The target is adenosylcobinamide kinase from Bacilli.

Target sequence: METGKLTFITGGVRSGKSSYAEKAAIKLGQNLQANLHYIACGMPSDKEMTARIARHKEDRQNASVHWETWECPYHLHRIAKHFSKQDILVLDCVTTLLNNYLFDCNMDDPERVIDYLLTDIVSLQETSAALIVVSNEVTIGLPFEEPSIKKYQYILGNVHQAIVDQSDTAYLVENGIPICKKGAAQ

Starting minibinder: MDMFDFFDLVRLFRDRMEEKGIKVLSLEPFGYRGVYAANFRLSKGVSGALIYRAEKDEWEVLAEKGDKKYEFKVRDIEEAIERVAEI

The two are predicted to dock like this:
């Protein structure tokens, strides 16, 4: 029994990272004749994520490619049992998932939060044919000293590093252009 | 103000910049233990951060354009929008 392929995709807002993730999943799905699943971590109060989910639903109705959509803010390991090696998953996104753990689950122990996030990702990877994980780059152009911000960056950095360590391929998307950072370009 | 209230204000910042013809190239909100921030990059060569400290109910904007650096304490998101747009 093989662990599913893991692809990690990062980039800033409007980098094209979500579009690239969707294209990669479609290509894998065609090659493997697999079902496509979009896992949205957005909370109902998040207007931008709500709009993105709505656009995905509209695109699925109008497109030739069928996606199942899962709205799951956190504890994603609980939905892992619904997947199999016939499934390709897109997780959108790690930073939203992290924010949900920090604020809705009242988890403020950094090591516990990291462990929960990684358990979610590993669980989805183990049950699927492929998992494509999307995350944001928290790009800091200006130096500032704020202990809470540094703690957030520490948590996210550790999560990203662990995902990259587990991944088969990793990409940074800038201005719509994917840059392979790990593995063979696809 | 909680994290989602802050995220709504950050999106207002984005929308207002775009209404003014300033494209938002990146905008990345985050937070931890009552300190919320959003990193931004704008089309006019301005980058920076919005910072809100809930304990003190304080807003701060850090920005730079070329070699110039800006630091503003602001009353609310509307003032942040105005000050950043003028850079």
């Amino acid at each position: 029994m093989e662990t599913g392929k893991l692809t990690f995709i990062t980039g800033g807002v409007r980098s094209g990272k979500s579009s690239y993730a969707e294209k990669a999943a479609i290509k894998l799905g065609q090659n493997l004749q697999a079902n496509l699943h979009y896992i949205a971590c957005g909370m109902p109060s998040d207007k931008e994520m709500t709009a993105r989910i709505a656009r995905h639903k509209e695109d699925r109705q109008n497109a030739s490619v069928h996606w199942e959509t899962w709205e799951c803010p956190y504890h994603l390991h609980r939905i892992a049992k619904h997947f199999s090696k016939q499934d390709i998953l897109v997780l959108d996104c790690v930073t939203t998932l992290l924010n949900n753990y920090l604020f809705d689950c009242n988890m403020d122990d950094p090591e516990r939060v990291i462990d929960y996030l990684l358990t979610d990702i590993v669980s989805l990877q183990e049950t699927s044919a492929a998992l494509i994980v999307v995350s944001n780059e928290v790009t800091i152009g200006l130096p500032f000293e704020e202990p809470s911000i540094k703690k957030y960056q520490y948590i996210l950095g550790n999560v990203h590093q662990a995902i990259v360590d587990q991944s088969d391929t990793a990409y940074l998307v800038e201005n719509g252009i994917p840059i392979c950072k790990k593995g063979a370009a696809q | 103000m909680d994290m989602f209230d802050f995220f709504d204000l950050v999106r207002l910042f984005r929308d207002r910049m775009e209404e003014k013809g300033i494209k938002v190239l990146s905008l990345e909100p985050f937070g931890y233990r009552g300190v919320y921030a959003a990193n931004f990059r704008l089309s006019k060569g301005v980058s920076g951060a919005l910072i809100y400290r809930a304990e003190k109910d304080e807003w701060e904007v850090l920005a730079e354009k070329g070699d110039k650096k800006y630091e503003f304490k602001v009353r609310d998101i509307e003032e942040a929008i105005e000050r950043v747009a003028e850079i």

Every structure and binding outcome described here was computed, not measured in an experiment.

Round 1 made two mutations in the binder, p.Tyr32Leu in the first strand and p.Arg33Gln in the adjoining loop. Predicted affinity was lower. The pair removed an aromatic ring and a positive charge, but neither the starting design nor the variant could be placed reliably on the target, so no contact explains the drop. The starting design remained the parent, the best design so far and the base for the next mutations.

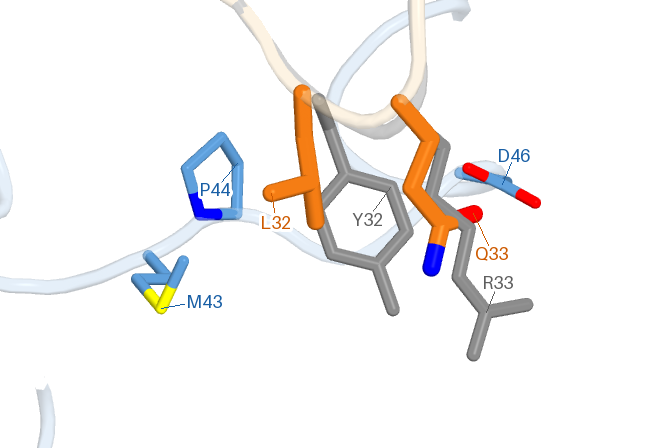
Binder mutations p.Tyr32Leu and p.Arg33Gln near target Met43, Pro44 and Asp46, with the old binder overlaid on the new pose, old side chains in gray, new ones in orange and target residues in blue. In every panel, a dashed line is a polar contact in that particular model; some don't hold up in repeat predictions, and the text doesn't count them.

Round 2 combined p.Val10Leu in the first helix with p.Ser26Gly, p.Gly31Ile and p.Tyr32Met in the first strand. The calculation disfavored the set, and it was dropped. With the binding mode still uncertain, the loss could not be traced to any one mutation.

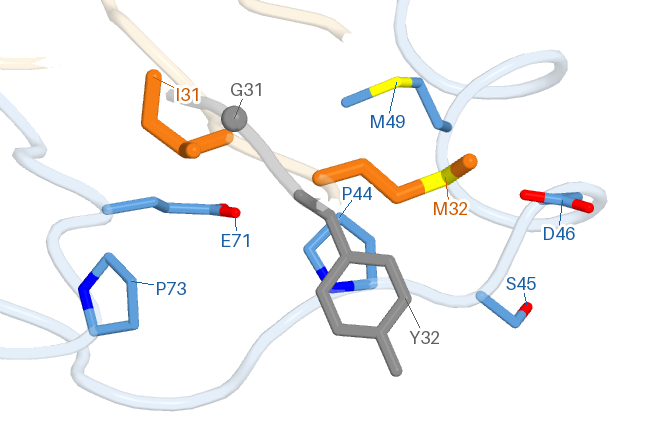
Binder mutations p.Tyr32Met and p.Gly31Ile near target Pro44, Asp46, Met49 and Glu71, with the old binder overlaid on the new pose.

In round 3, p.Arg14Pro in the first helix was paired with p.Phe30Trp in the first strand, and computed binding went down. Proline tends to disrupt helices and tryptophan needs more room than phenylalanine, but without a trustworthy model of the complex, both are only possible causes. The parent stayed the same.

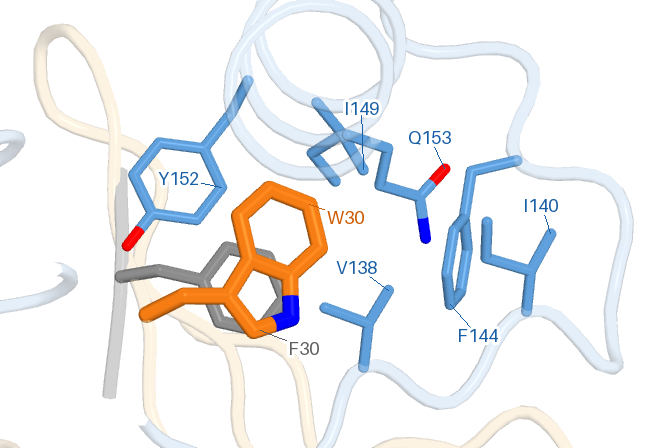
Binder mutation p.Phe30Trp among target Val138, Ile140, Phe144, Ile149 and Tyr152.

Round 4 tried p.Met3Thr in the first helix and p.Gly31Met in the first strand. This variant was predicted to bind worse and was set aside. It shortened one side chain and added another where there had been none, but again yielded no dependable contacts to interpret.

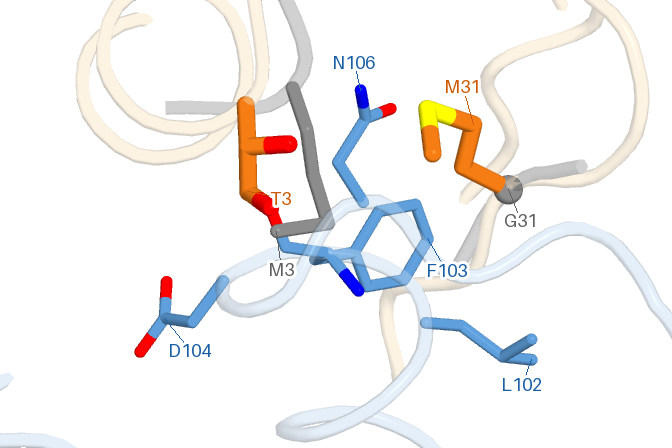
Binder mutations p.Met3Thr and p.Gly31Met near target Leu102, Phe103, Asp104 and Asn106, with the old binder overlaid on the new pose.

Round 5 introduced p.Met3Tyr alone, and predicted affinity was higher. For the first time, the binder took up a well-defined position on the target. Its new tyrosine formed a hydrogen bond with target Asn99 and rested against target Phe103, both in a helical part of the site. A ring tipped with a hydroxyl suits such a mix of aromatic and polar neighbors, and it probably supplied an anchor that the flexible methionine had not. This variant became the parent.

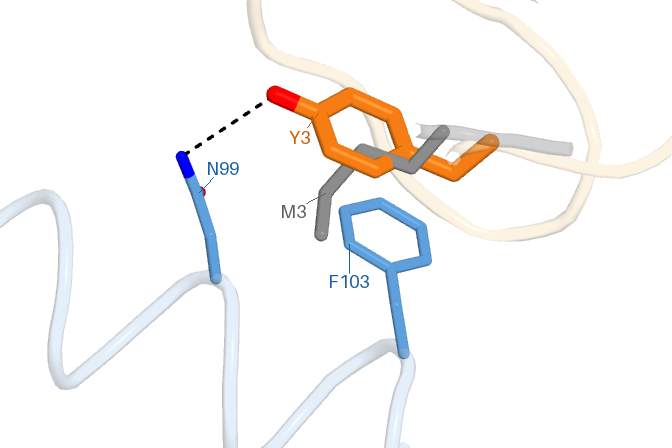
Binder mutation p.Met3Tyr beside target Asn99 and Phe103.

With p.Gly31Ile in round 6, computed binding went down sharply. In the parent, binder Gly31 only grazed target Leu102, Phe103 and Tyr152; with isoleucine there, the complex was no longer reliably predicted. Light contact at a glycine can look like a gap to fill, but there may have been no room for a branched side chain. The glycine was kept.

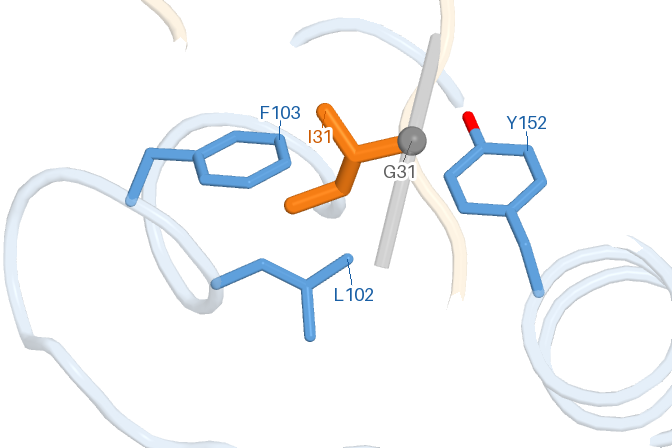
Binder mutation p.Gly31Ile near target Leu102, Phe103 and Tyr152, with the variant overlaid on the parent's pose.

Round 7 brought together p.Tyr3Asp and p.Tyr32Phe, a pair strongly disfavored by the calculation. In the parent, binder Tyr32 lay against target Leu102, Asp108, Ser148, Lys151, Tyr152 and Ile155. Its hydroxyl hydrogen-bonded to the backbone of Asp108, and its own backbone to Ser148. Phenylalanine lacks that hydroxyl, while aspartate at binder position 3 offers target Phe103 a charge in place of a ring. Either change could explain why the variant had no clear binding mode, and neither was retained.

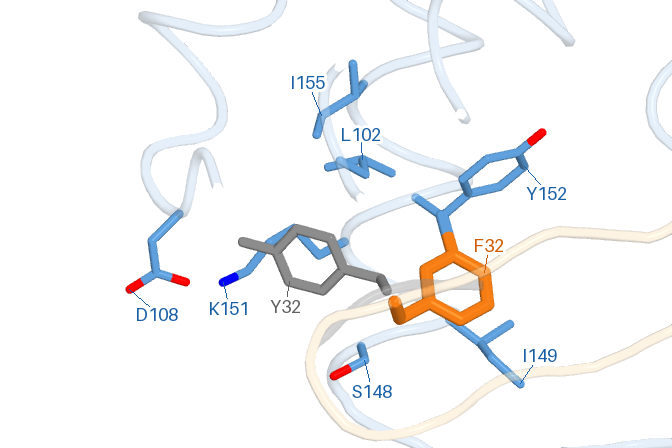
Binder mutation p.Tyr32Phe among target Leu102, Asp108, Ser148, Lys151, Tyr152 and Ile155.

Round 8 tested p.Glu28Ile and p.Gly31Leu, both in the first strand. Predicted affinity was far lower, so the parent stood. Binder Glu28 had leaned on Val13 in a target loop, and Gly31 had skimmed target Leu102, Phe103 and Tyr152, but the variant's placement was uncertain. The result fits the idea from round 6 that position 31 has little room, although the change at position 28 may have contributed.

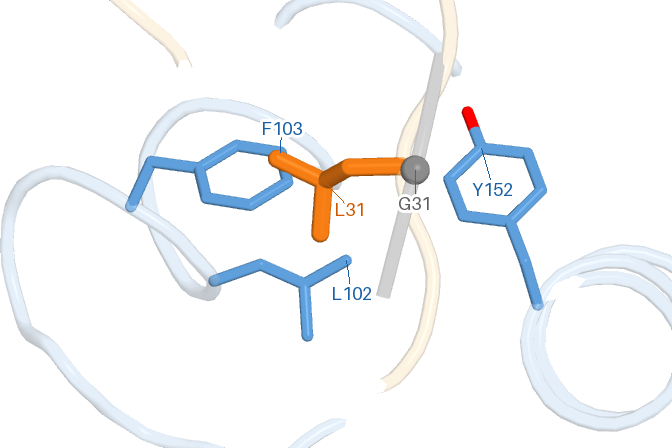
Binder mutation p.Gly31Leu near target Leu102, Phe103 and Tyr152, with the variant overlaid on the parent's pose.

The round 9 variant carried p.Arg11Lys in the first helix along with p.Tyr32Met, and was predicted to bind much worse. Binder Arg11 had formed salt bridges with target Asp46 and Glu48. Lysine keeps the charge but lacks arginine's broad, flat hydrogen-bonding group, and methionine has neither the ring nor the hydroxyl of Tyr32. No reliable pose remained, and the two mutations, whose effects could not be separated, were discarded.

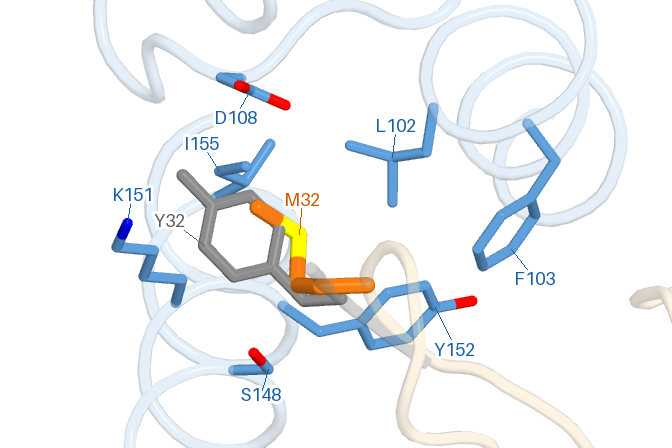
Binder mutation p.Tyr32Met among target Leu102, Phe103, Asp108, Lys151 and Tyr152.

Round 10 made the mutation p.Ala49Val in the third strand, and computed binding went up. Binder Ala49 had touched target Ile140, yet the valine had no consistent contact with the target. Elsewhere, binder Phe4 gained contact with target Met43. The local contacts do not explain the improvement, though valine is well suited to strands and may have steadied the sheet or shifted how the binder sat. Val49 joined Tyr3 in the parent.

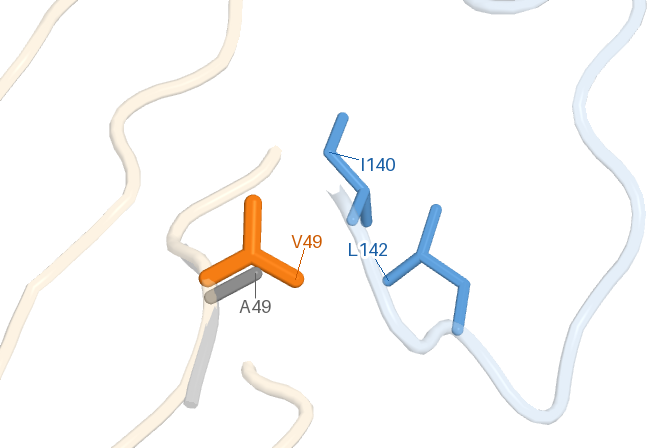
Binder mutation p.Ala49Val near target Ile140 and Leu142.

Round 11 tried p.Tyr32Leu by itself, a change expected to reduce affinity greatly. The parent's tyrosine nestled among target Leu102, Asp108, Ser148, Lys151 and Ile155, still hydrogen-bonded to the Asp108 backbone. With leucine, the binder could not be positioned with any confidence, suggesting that a hydrophobic side chain alone was not enough here. Tyr32 stayed.

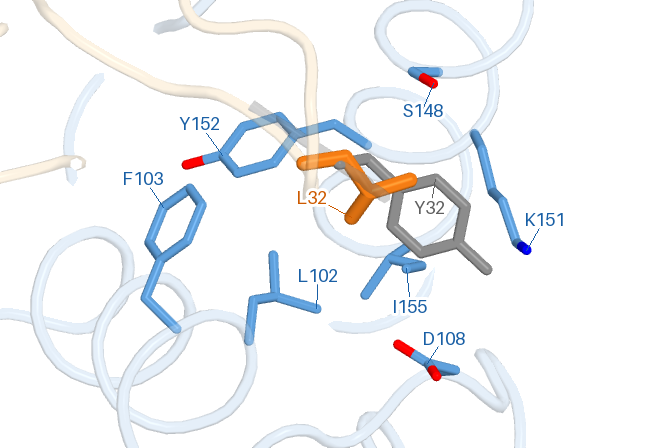
Binder mutation p.Tyr32Leu among target Leu102, Asp108, Ser148, Lys151 and Ile155.

In round 12, the same position received p.Tyr32Glu. The calculation heavily disfavored it, and the parent was unchanged. The tyrosine's network of contacts again gave way to an uncertain pose. Glutamate might in principle pair with target Lys151, but it would also bring a negative charge near target Asp108 and offer little nonpolar surface to Leu102 and Ile155.

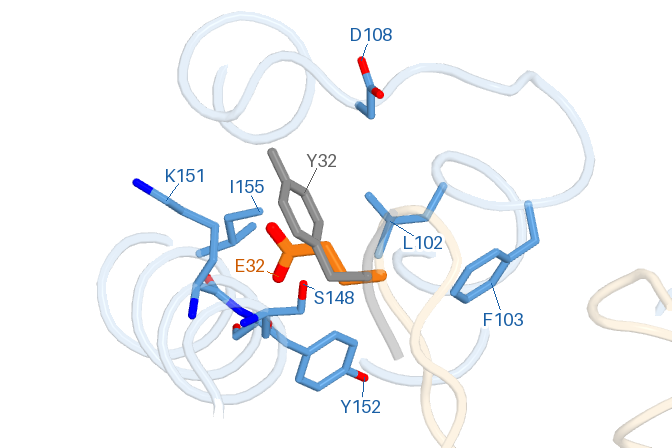
Binder mutation p.Tyr32Glu near target Leu102, Asp108, Lys151 and Ile155, with the variant overlaid on the parent's pose.

Round 13 placed p.Val35Ile in the second strand, and predicted affinity was lower. Both side chains sat against target Glu146, Ser148 and Ile149, so the extra carbon found no new partner. Farther away, binder Arg11 gained contact with target Ser45, including a hydrogen bond to its backbone. However, binder Arg14 came close to the similarly charged target Lys47, and binder Tyr32 lost its packing against target Asp108. The larger residue may have nudged the binder into a poorer fit, and it was not kept.

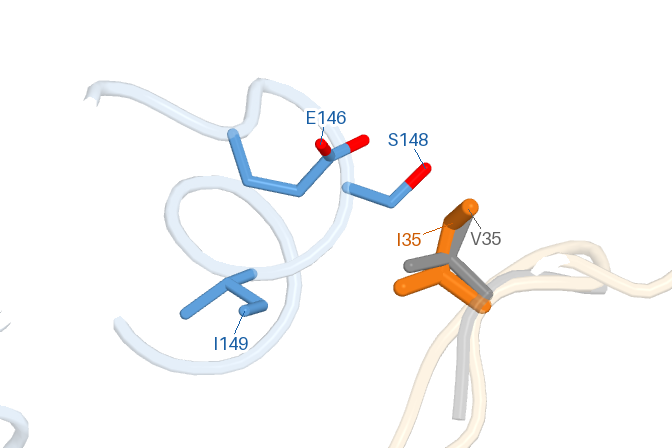
Binder mutation p.Val35Ile beside target Glu146, Ser148 and Ile149.

Round 14 changed the first helix with p.Phe4Tyr and p.Phe7Ile. The variant was predicted to bind much better and became the parent. Binder Tyr4 kept the phenylalanine's contacts with target Met43, Phe103 and Asp104 and added a hydrogen bond to target Asn100. Binder Phe7 had pressed against target Asp46, whereas Ile7 had no lasting contact with the target.

The new hydrogen bond is an appealing explanation, but taking a greasy ring away from a carboxylate may also have helped, and neither mutation was tested alone. The gain came even though binder Arg11 and Arg14 now lay near the positive target Arg52, and binder Tyr32 lost its backbone hydrogen bond to target Ser148.

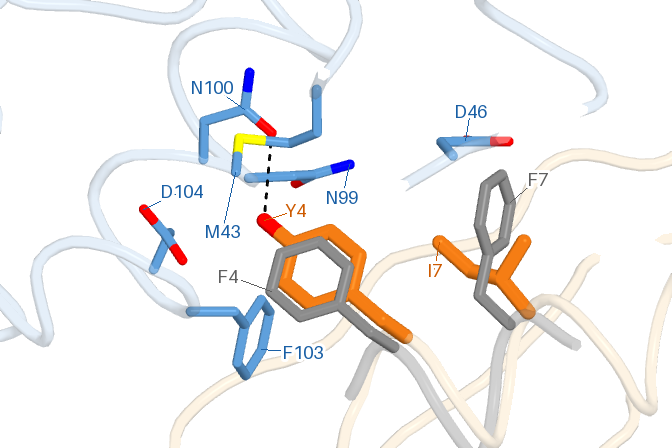
Binder mutations p.Phe4Tyr and p.Phe7Ile near target Met43, Asp46, Asn100, Phe103 and Asp104.

Round 15 paired p.Glu28Gly with p.Val35Met, and computed binding went down. Binder Glu28 had been touching target Val13 and hydrogen-bonding to its backbone; glycine did neither, and may also have loosened the strand. Binder Met35 met the same target residues as valine had: Glu146, Ser148 and Ile149. Binder Arg14 was no longer close to target Arg52, but any relief from that repulsion was apparently outweighed. Both mutations were left behind.

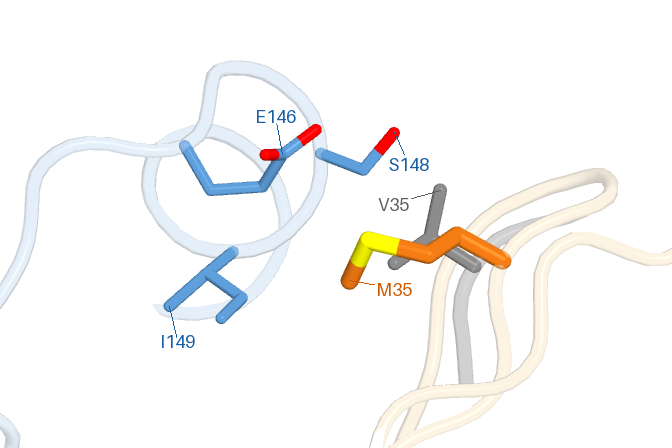
Binder mutation p.Val35Met beside target Glu146, Ser148 and Ile149.

Round 16 combined p.Tyr3Phe in the first helix, p.Ser26Ile and p.Pro29Phe in the first strand, and p.Glu64Phe in the fourth strand. Together they were expected to enhance affinity, and all were kept. Binder Phe3 gave up the tyrosine's hydrogen bond to target Asn99 but still lay against Asn99 and Phe103. Meanwhile, the backbone of binder Phe29 formed a hydrogen bond with Asn99, which Pro29 had only brushed. Replacing proline frees a backbone NH and relaxes the strand's geometry, either of which might have allowed this bond.

Binder Ile26 made less contact with target Val13 than serine had. Binder Phe64, like the glutamate before it, rested on target Leu142, plausibly as a better match for that nonpolar side chain. No single mutation can be given the credit.

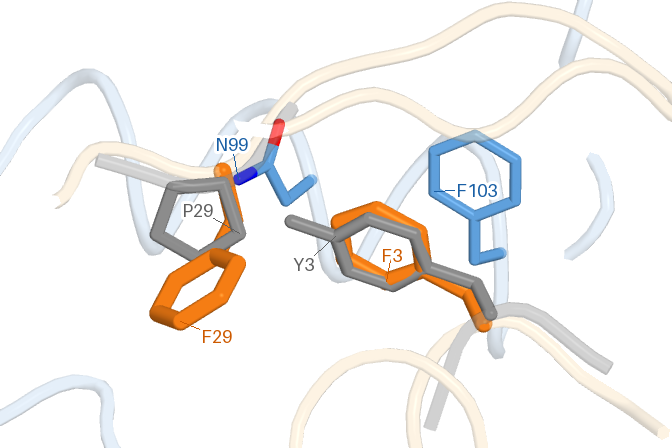
Binder mutations p.Tyr3Phe and p.Pro29Phe beside target Asn99 and Phe103.

The round 16 design was the best overall, with a confidently modelled interface and far higher predicted affinity than the start. Relative to the starting sequence, it carried p.Met3Phe, p.Phe4Tyr, p.Phe7Ile, p.Ser26Ile, p.Pro29Phe, p.Ala49Val and p.Glu64Phe.

Final minibinder: MDFYDFIDLVRLFRDRMEEKGIKVLILEFFGYRGVYAANFRLSKGVSGVLIYRAEKDEWEVLAFKGDKKYEFKVRDIEEAIERVAEI

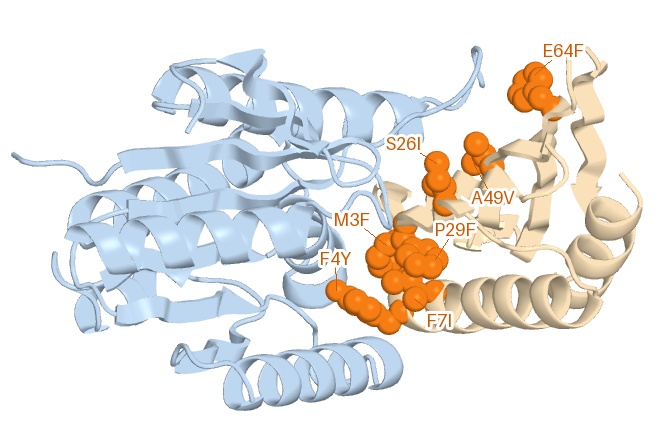
The whole final complex, with the target in pale blue, the binder in pale orange and side chains that differ from the start as orange spheres.

Against this target, the predictions favor aromatic rings at binder positions 3 and 4, facing target Phe103. Tyrosine or phenylalanine served at position 3, while tyrosine at position 4 also reached target Asn100. They favor tyrosine at position 32, with its ring among target Leu102, Lys151 and Ile155 and its hydroxyl on the Asp108 backbone. Valine was preferred at positions 35 and 49. The best design also used Arg11 to pair with target Asp46 and Glu48, Glu28 to touch target Val13, and the backbone at position 29 to bond with target Asn99, though these positions were only ever changed alongside others.

The rest of the modelled interface was not tested residue by residue. Binder Phe30 covered target Val138, Ile140, Ile149 and Tyr152, and binder Ile51, Leu62 and Phe64 provided nonpolar partners for the target loop bearing Leu142 and Phe144. Binder Asn39 hydrogen-bonded to the backbone of target Thr139, while binder Arg14, Arg33 and Arg53 formed salt bridges with target Glu48, Asp108 and Glu146, respectively.

The predictions argue most strongly against replacing binder Tyr32 or adding bulk at Gly31, and less strongly against enlarging Val35. Small polar or acidic residues at position 3, glycine at position 28 and proline in the first helix also deserve caution, although each appeared only as part of a disfavored combination.